The target is a DUF1799 domain-containing protein from Halomonas, possibly a single domain of it.

Target sequence: MWPEHWQALNVFLACRTQWRVIAGMGGVQYQGLDYTALESIMRMKGVDDTSAVLEQVQHMETGALEGLNAR

Starting nanobody (VHH), numbered sequentially along the chain: EVQLVESGGGLVQPGGSLRLSCTASGMESSNYFMGWYRQAPGNQRELAATILSPSFPLYADSVKGRFTISRDKNTVYLQMNSLKPEDTAVYYCHLIPLVPTPGDDDYWGQGTQVTVSS

In silico complex, binder last:
Amino acid sequence: MWPEHWQALNVFLACRTQWRVIAGMGGVQYQGLDYTALESIMRMKGVDDTSAVLEQVQHMETGALEGLNAR
Amino acid sequence: EVQLVESGGGLVQPGGSLRLSCTASGMESSNYFMGWYRQAPGNQRELAATILSPSFPLYADSVKGRFTISRDKNTVYLQMNSLKPEDTAVYYCHLIPLVPTPGDDDYWGQGTQVTVSS
Repeated sequence: MWPEHWQALNVFLACRTQWRVIAGMGGVQYQGLDYTALESIMRMKGVDDTSAVLEQVQHMETGALEGLNAR
Repeated sequence: EVQLVESGGGLVQPGGSLRLSCTASGMESSNYFMGWYRQAPGNQRELAATILSPSFPLYADSVKGRFTISRDKNTVYLQMNSLKPEDTAVYYCHLIPLVPTPGDDDYWGQGTQVTVSS
């Protein structure tokens, strides 16, 4: 079985340098991934079911944002 | 330096249970994913379970309902119930930083053998 979560994990990991941030006097707040970069990475990795993979990446993004913005 | 210490593997009969644990040290923060991959002889390493946040575990279809991943700070656990012979593999702890620094890669444990046999 070739699970979609493996592909989504690989895509998410490739995007770890593509976080959008707001920088201010109180520090850095992460907004989410750059979706233009995300689309390009999915295309370059040959993702066929972009809707399914994107849904999984967005779940990973949400989880990551909770940790990144927590302090 | 980052170190991953795994434990909990062993030999068990079909239908039995094992609990794997992996403790990470040397990380400056807890902003990383942890999970478990497995590799049976002659096969490629495959995802078993990963925990992306406290509320977002992810499982391979082959283990859903039988395996439960959890995490307490720097330690990740894999509770494996209703074990089958096809679960026989080396189980590897996996750790990936959320925001990499230059030269940063993911980290792998040494592996712990799980054998399910009569």

All structures and binding effects described here come from computer prediction rather than measurement.

The first step combines Ser30→Asn in the binder's CDR1 with Leu52→Met and Tyr59→Leu in CDR2. Ser30 has no steady target contact, Leu52 rests on the target's Met60, and Tyr59 grazes its His5. The variant ranks higher and becomes the template, the design on which further mutations are made. Met52 reaches target His59 as well as Met60, while Asn30 stays free and Leu59 only brushes target Trp2. Methionine's longer reach may help, but neighboring contacts also rearrange, and no one mutation can take the credit.

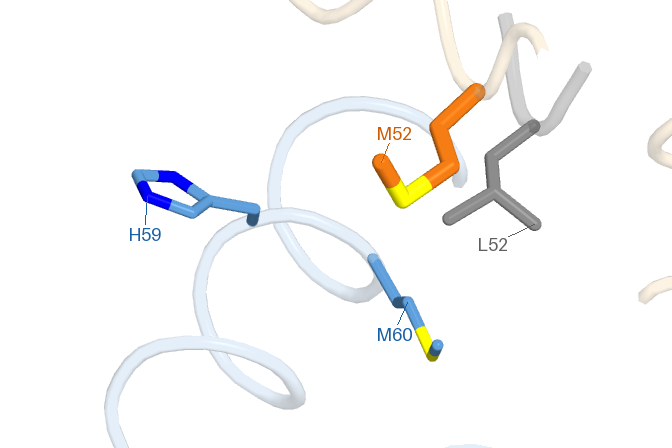
Leu52→Met beside target His59 and Met60, with the old side chain in gray, the new one in orange and target residues in blue. The close-ups each come from a single predicted structure, whose polar contacts are dashed; only those that persist from model to model count as bonds in the text.

Next come Ser29→Ile, at a CDR1 position without steady contact, and Leu98→Ile in CDR3. Leu98 packs against target Phe12, Ala64 and Leu68, and its backbone hydrogen-bonds to Trp19. Predicted affinity is essentially unchanged, so the template stays. Ile29 finds no partner, and Ile98 lies against target Trp19, Ala64 and Leu68 in a shifted pose, where gains and losses appear to cancel.

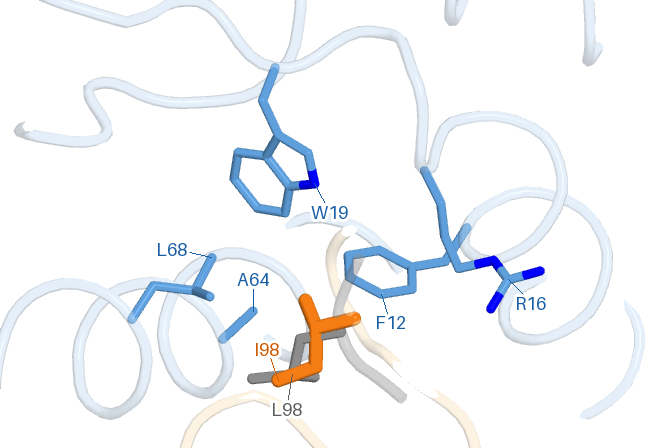
Leu98→Ile with target Phe12, Arg16, Trp19, Ala64 and Leu68.

Ser29→Asn is then tried with Phe33→Ile in CDR1 and Val99→Lys in CDR3. Ser29 is unengaged, but Phe33 covers target Phe12, Met60, Gly63 and Ala64, and Val99 touches target Tyr30. Computed binding goes down. The variant has no reliable pose to inspect, though shrinking an aromatic ring and putting a charge on a hydrophobic contact are both plausible costs.

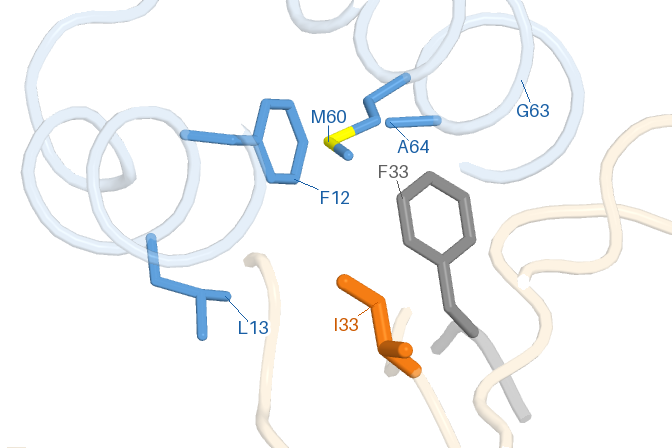
Phe33→Ile with target Phe12, Leu13, Met60, Gly63 and Ala64.

The following step pairs Asn31→Ile in CDR1 with Ile96→Val in CDR3. Asn31 touches the target's Leu68, and Ile96 its Leu9 and Leu13. This pair comes out behind in the prediction. Again the binder cannot be placed with confidence, so contacts cannot show which mutation is responsible.

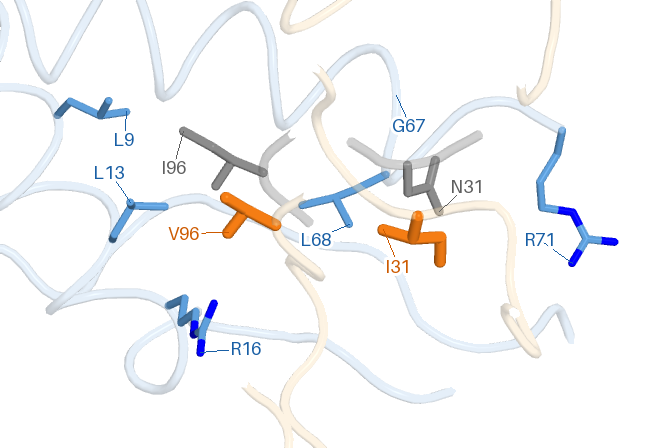
Ile96→Val and Asn31→Ile with target Leu9, Leu13, Arg16, Gly67, Leu68 and Arg71.

Asn31→Val, made alone, replaces the same polar side chain next to target Leu68. Predicted affinity rises, and the mutation joins the template. Val31 packs against target Ala64, Gly67 and Leu68, and the pose shifts so that binder Phe33 leaves target Gly63 and Ala64 for Leu9 and Leu13. Alanine and glycine leave a shallow, nonpolar patch on a helix, which a compact hydrophobic group probably fits better than an amide does.

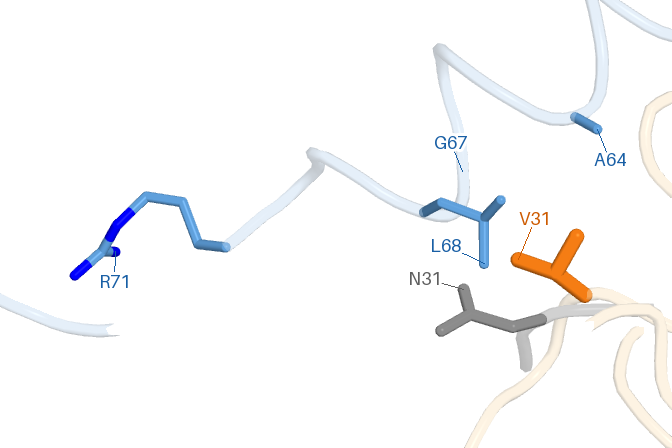
Asn31→Val with target Ala64, Gly67, Leu68 and Arg71.

Met52→Thr, Ile96→Ala and the CDR3 mutation Asp105→Gln are made together. In the template, Met52 spans target Met60, Gly63 and Ala64, Ile96 packs against Leu13 and Arg16, and Asp105 forms a salt bridge with Arg16. The result ranks lower. Thr52 keeps only target Met60, Ala96 keeps only Leu13, and Gln105 has no steady partner. Reduced packing and the missing charge pair could each contribute.

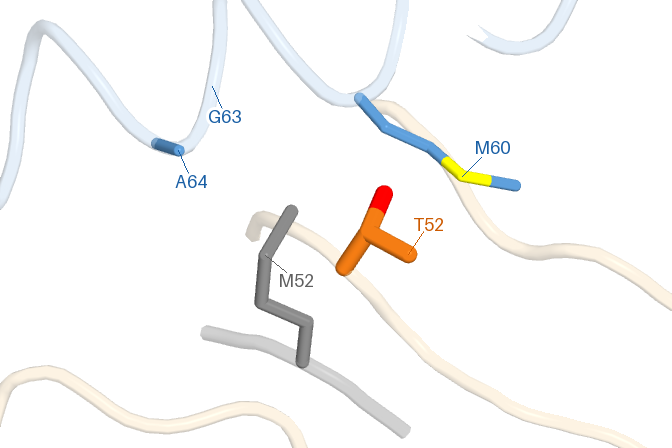
Met52→Thr with target Met60, Gly63 and Ala64.

Val99→Gly removes a side chain that sits against target Tyr30 and Leu68. Predicted affinity falls. Gly99 merely skims the target, binder Leu98 and Pro100 lose packing, and the Asp105 salt bridge disappears. Valine likely both supplies hydrophobic surface and steadies CDR3, whereas glycine lets the loop move.

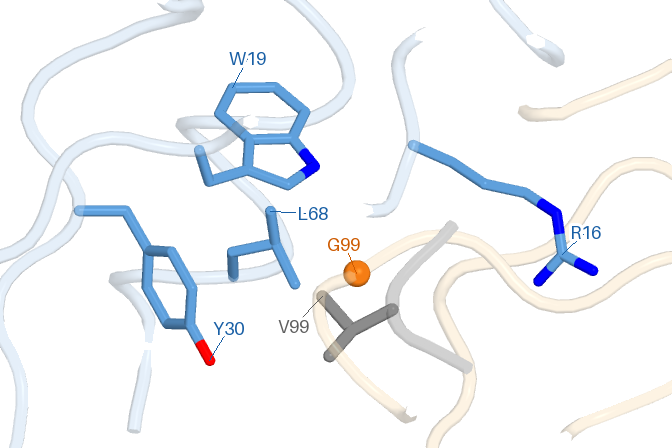
Val99→Gly with target Arg16, Trp19, Tyr30 and Leu68.

Met52→Phe puts a ring where methionine lies across target Met60, Gly63 and Ala64. The variant falls behind the template in the prediction. Phe52 retains Gly63 and Ala64 but loses Met60, suggesting that a flexible chain follows this helix better than a rigid ring.

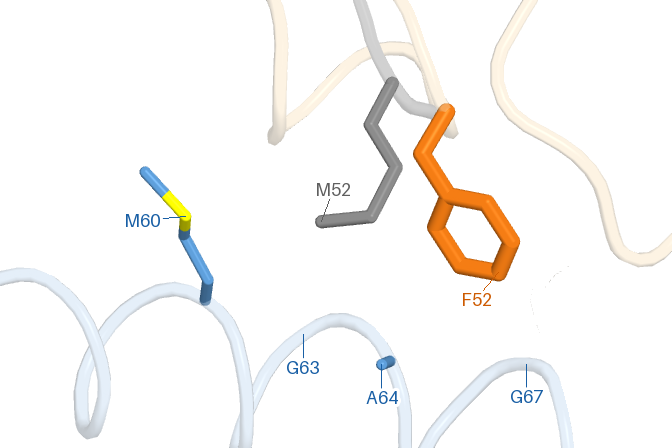
Met52→Phe with target Met60, Gly63, Ala64 and Gly67.

With Leu98→Trp, the residue replaced packs against target Phe12 and Ala64 and makes a backbone hydrogen bond to Trp19. Computed binding drops sharply. No dependable pose emerges, and the likeliest explanation is that the indole ring is too large for the space.

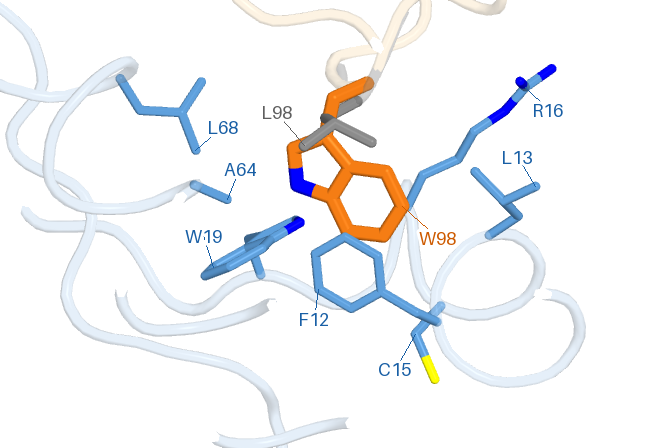
Leu98→Trp with target Phe12, Leu13, Cys15, Arg16, Trp19, Ala64 and Leu68.

Ile96→Glu introduces an acid where isoleucine touches target Leu13 and Arg16. It ranks far lower. Glu96 does form a salt bridge with Arg16 and still touches Leu13, but binder Asp105 loses its own bridge. The backbone hydrogen bonds from binder Pro97 to target Arg16 and from binder Leu98 to target Trp19 also vanish. The new charge pair seems a poor trade for nonpolar packing and the bonds that hold the loop in place.

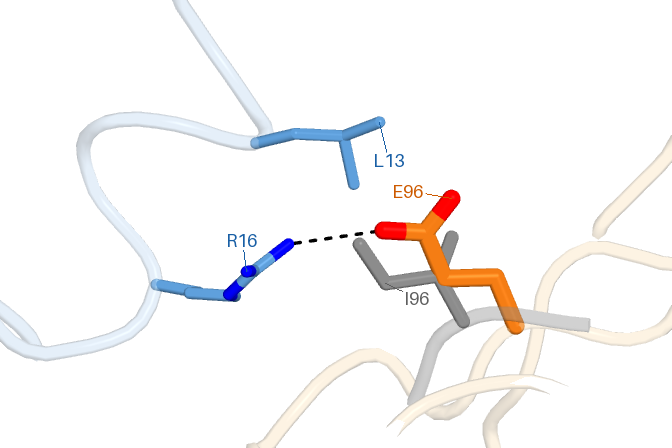
Ile96→Glu with target Leu13 and Arg16.

Another step brings together Pro54→Gln and Leu58→Phe in CDR2 and Asp106→Glu in CDR3. Of the old residues, only Leu58 has a steady contact, with target Leu9. The variant comes out ahead in the prediction, and all three mutations are carried forward. Phe58 spreads over target His5, Leu9 and Met60, while Gln54 and Glu106 remain unengaged. The broader ring is the likely source of the gain, although it is not tested alone.

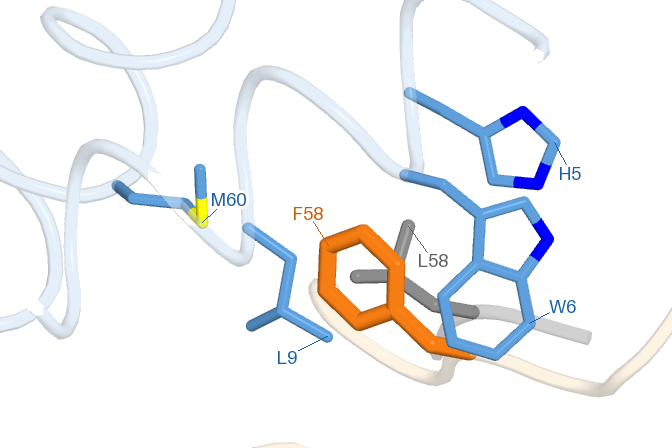
Leu58→Phe with target His5, Trp6, Leu9 and Met60.

Phe33→Ile returns, now with Leu98→Val. Phe33 covers target Leu9, Phe12 and Leu13, and Leu98 touches Phe12 and hydrogen-bonds to Trp19. Computed binding goes down. Ile33 no longer reaches Leu9, Val98 packs against Phe12 and Trp19 without the backbone bond, and several CDR2 contacts are lost. The smaller side chains probably underfill the space around target Phe12.

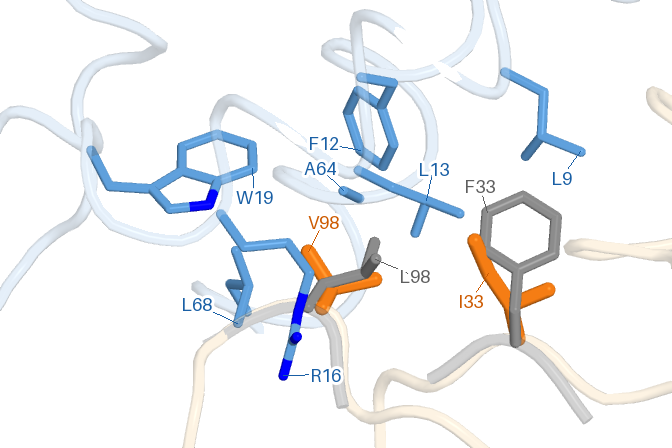
Leu98→Val and Phe33→Ile with target Leu9, Phe12, Leu13, Arg16, Trp19, Ala64 and Leu68.

Leu98→Ile is next combined with Pro100→Arg. Leu98 again has its contacts with target Phe12 and Trp19, and Pro100 rests on Arg16. Predicted affinity rises, making this the new template. Ile98 packs against target Phe12, Trp19, Ala64 and Leu68 while keeping the backbone bond. Arg100 lies along target Arg16 and Thr17 and forms a backbone-to-backbone hydrogen bond with Arg16. Unlike proline, arginine has a backbone NH to donate, and the added bond and packing may offset the nearness of two positive charges. Ile98 brought no net gain in an earlier combination, so its benefit here may depend on its surroundings.

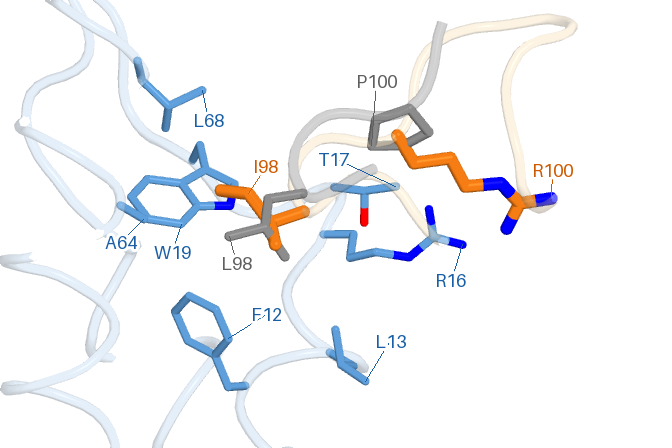
Leu98→Ile and Pro100→Arg with target Phe12, Leu13, Arg16, Thr17, Trp19, Ala64 and Leu68.

Leu59→Tyr, Ile96→Arg and Val99→Thr follow. Leu59 grazes target His5 and Trp6, Ile96 packs against Leu13 and Arg16, and Val99 contacts Trp19, Tyr30 and Leu68. The design ranks much lower. Tyr59 stays peripheral and Thr99 keeps valine's partners, but Arg96 brings another positive charge close to target Arg16, and binder Arg100 loses its packing there. Repulsion is a reasonable suspect, though threonine's hydroxyl may also be unwelcome among hydrophobic neighbors.

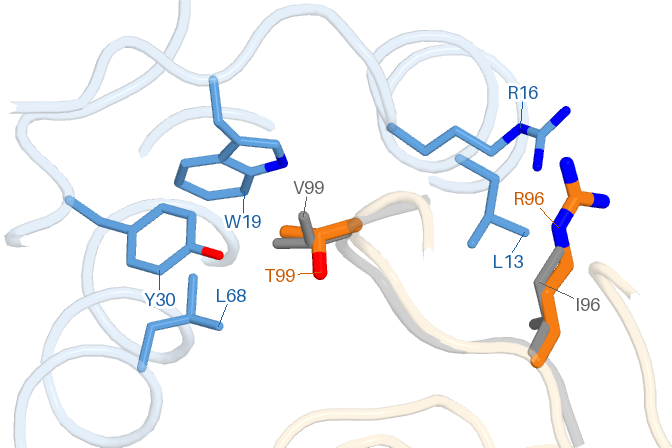
Val99→Thr and Ile96→Arg with target Leu13, Arg16, Trp19, Tyr30 and Leu68.

The next variant carries Phe33→Val, Pro97→Asp and Ile98→Trp. Phe33 sits on target Leu9, Phe12 and Leu13, Pro97 bonds to Arg16 through its backbone, and Ile98 nestles among Phe12, Trp19, Ala64 and Leu68. Predicted affinity falls steeply, and no pose can be trusted. Tryptophan at 98 was already costly alone and may be sufficient explanation, leaving the other two effects unresolved.

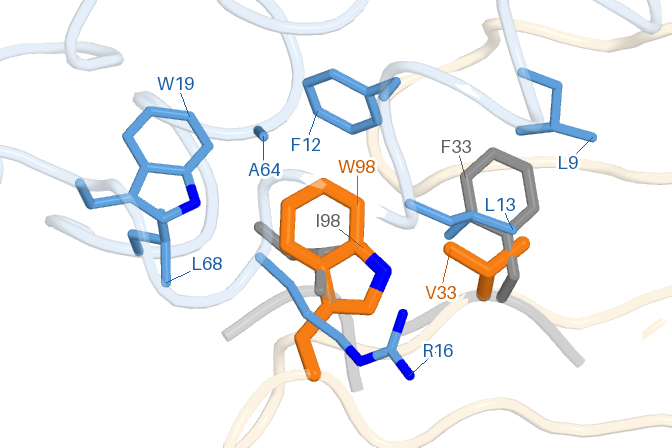
Ile98→Trp and Phe33→Val with target Leu9, Phe12, Leu13, Arg16, Trp19, Ala64 and Leu68.

Val31→Leu and the CDR2 mutation Phe56→Leu both face one stretch of target helix, where Val31 touches Ala64, Gly67 and Leu68, and Phe56 covers His59, Met60 and Gly63. The pair comes out behind in the prediction. Leu31 loses Ala64, and Leu56 only just reaches Met60. Leucine is hydrophobic too, so shape probably matters at one or both positions.

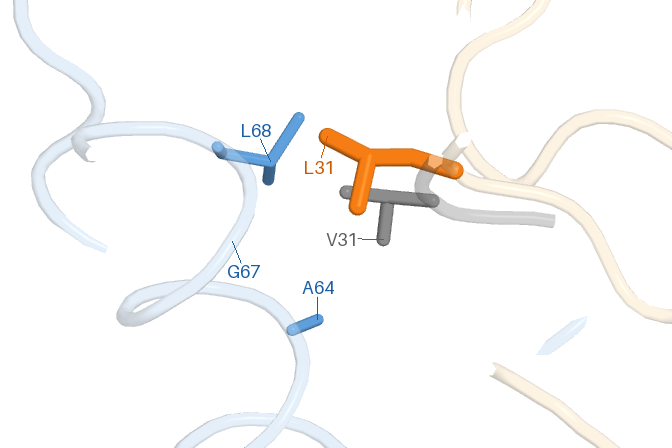
Val31→Leu with target Ala64, Gly67 and Leu68.

Asp105→Thr changes only the acid that pairs with target Arg16. Computed binding goes down. Thr105 is neutral and makes just a glancing contact with Arg16, which supports a real contribution from the salt bridge in the prediction.

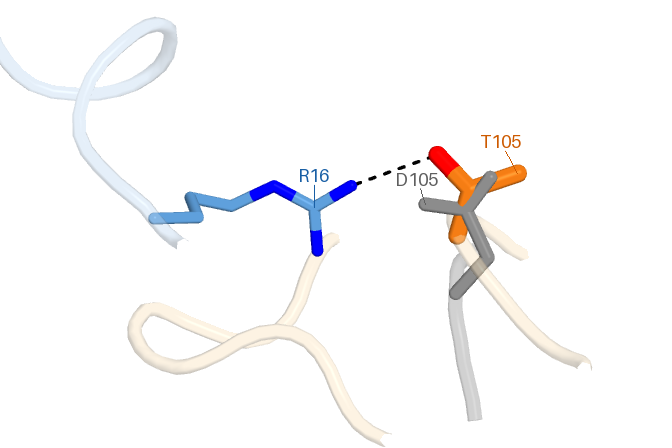
Asp105→Thr with target Arg16.

Phe33→Thr, Phe58→Arg and Ile96→Pro are then applied together. Phe33 packs against target Leu9, Phe12 and Leu13, Phe58 against His5, Trp6, Leu9 and Met60, and Ile96 against Leu13 and Arg16. The variant ranks far below the template and has no credible pose. It exchanges two aromatic rings for polar groups and constrains the CDR3 backbone, any of which might disrupt the fit.

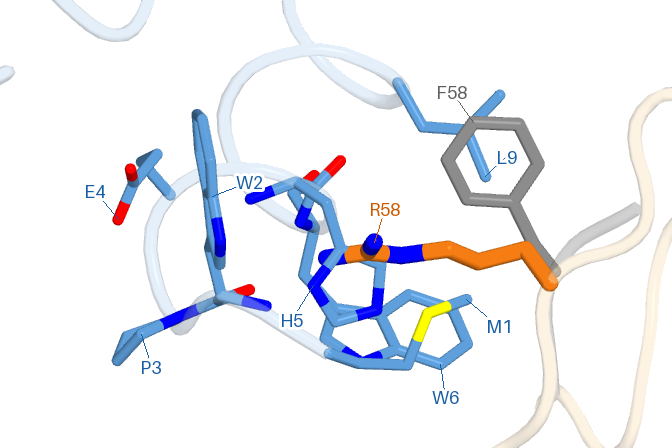
Phe58→Arg, laid onto the template's pose, with target Met1, Trp2, Pro3, Glu4, His5, Trp6 and Leu9.

The best design is the template produced by Leu98→Ile and Pro100→Arg, which also carries Ser30→Asn, Asn31→Val, Leu52→Met, Pro54→Gln, Leu58→Phe, Tyr59→Leu and Asp106→Glu. It ranks far higher than the starting nanobody, and its interface is predicted with confidence.

Final sequence: EVQLVESGGGLVQPGGSLRLSCTASGMESNVYFMGWYRQAPGNQRELAATIMSQSFPFLADSVKGRFTISRDKNTVYLQMNSLKPEDTAVYYCHLIPIVRTPGDDEYWGQGTQVTVSS

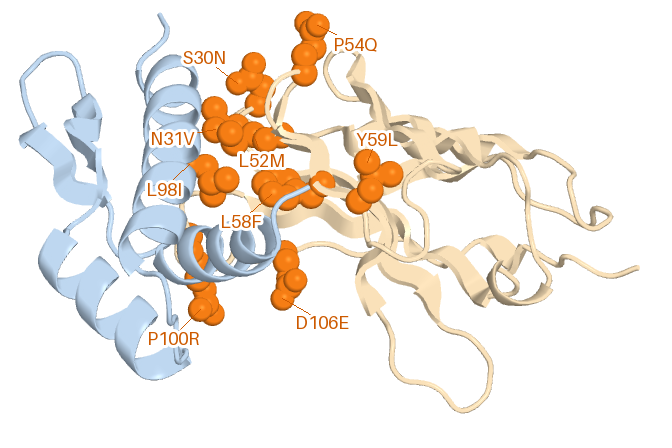
The whole final complex, with the target in pale blue, the binder in pale orange and side chains that differ from the start as orange spheres.

Against this target, the predictions favor closely fitted hydrophobic side chains on the helices. Binder Phe33 covers target Leu9, Phe12 and Leu13, Phe58 covers His5, Trp6, Leu9 and Met60, and Phe56 covers His59, Met60 and Gly63. Support for these rings comes from combined mutations. Single mutations support compact valine at binder position 31, against target Ala64, Gly67 and Leu68, and flexible methionine over phenylalanine at 52, beside target Ala64.

In CDR3, the predictions favor medium-sized aliphatic residues: isoleucine at 96 against target Leu13 and Arg16, isoleucine or leucine at 98 near Phe12 and Trp19, and valine at 99 against Trp19, Tyr30 and Leu68. The polar anchors are backbone hydrogen bonds from binder positions 97 and 100 to target Arg16 and from 98 to Trp19, plus the salt bridge from binder Asp105 to Arg16. They disfavor tryptophan at 98, glycine at 99, a neutral residue at 105 and smaller replacements for the interface phenylalanines. Designs with either charge at 96 also rank far lower, even when that charge makes a new salt bridge.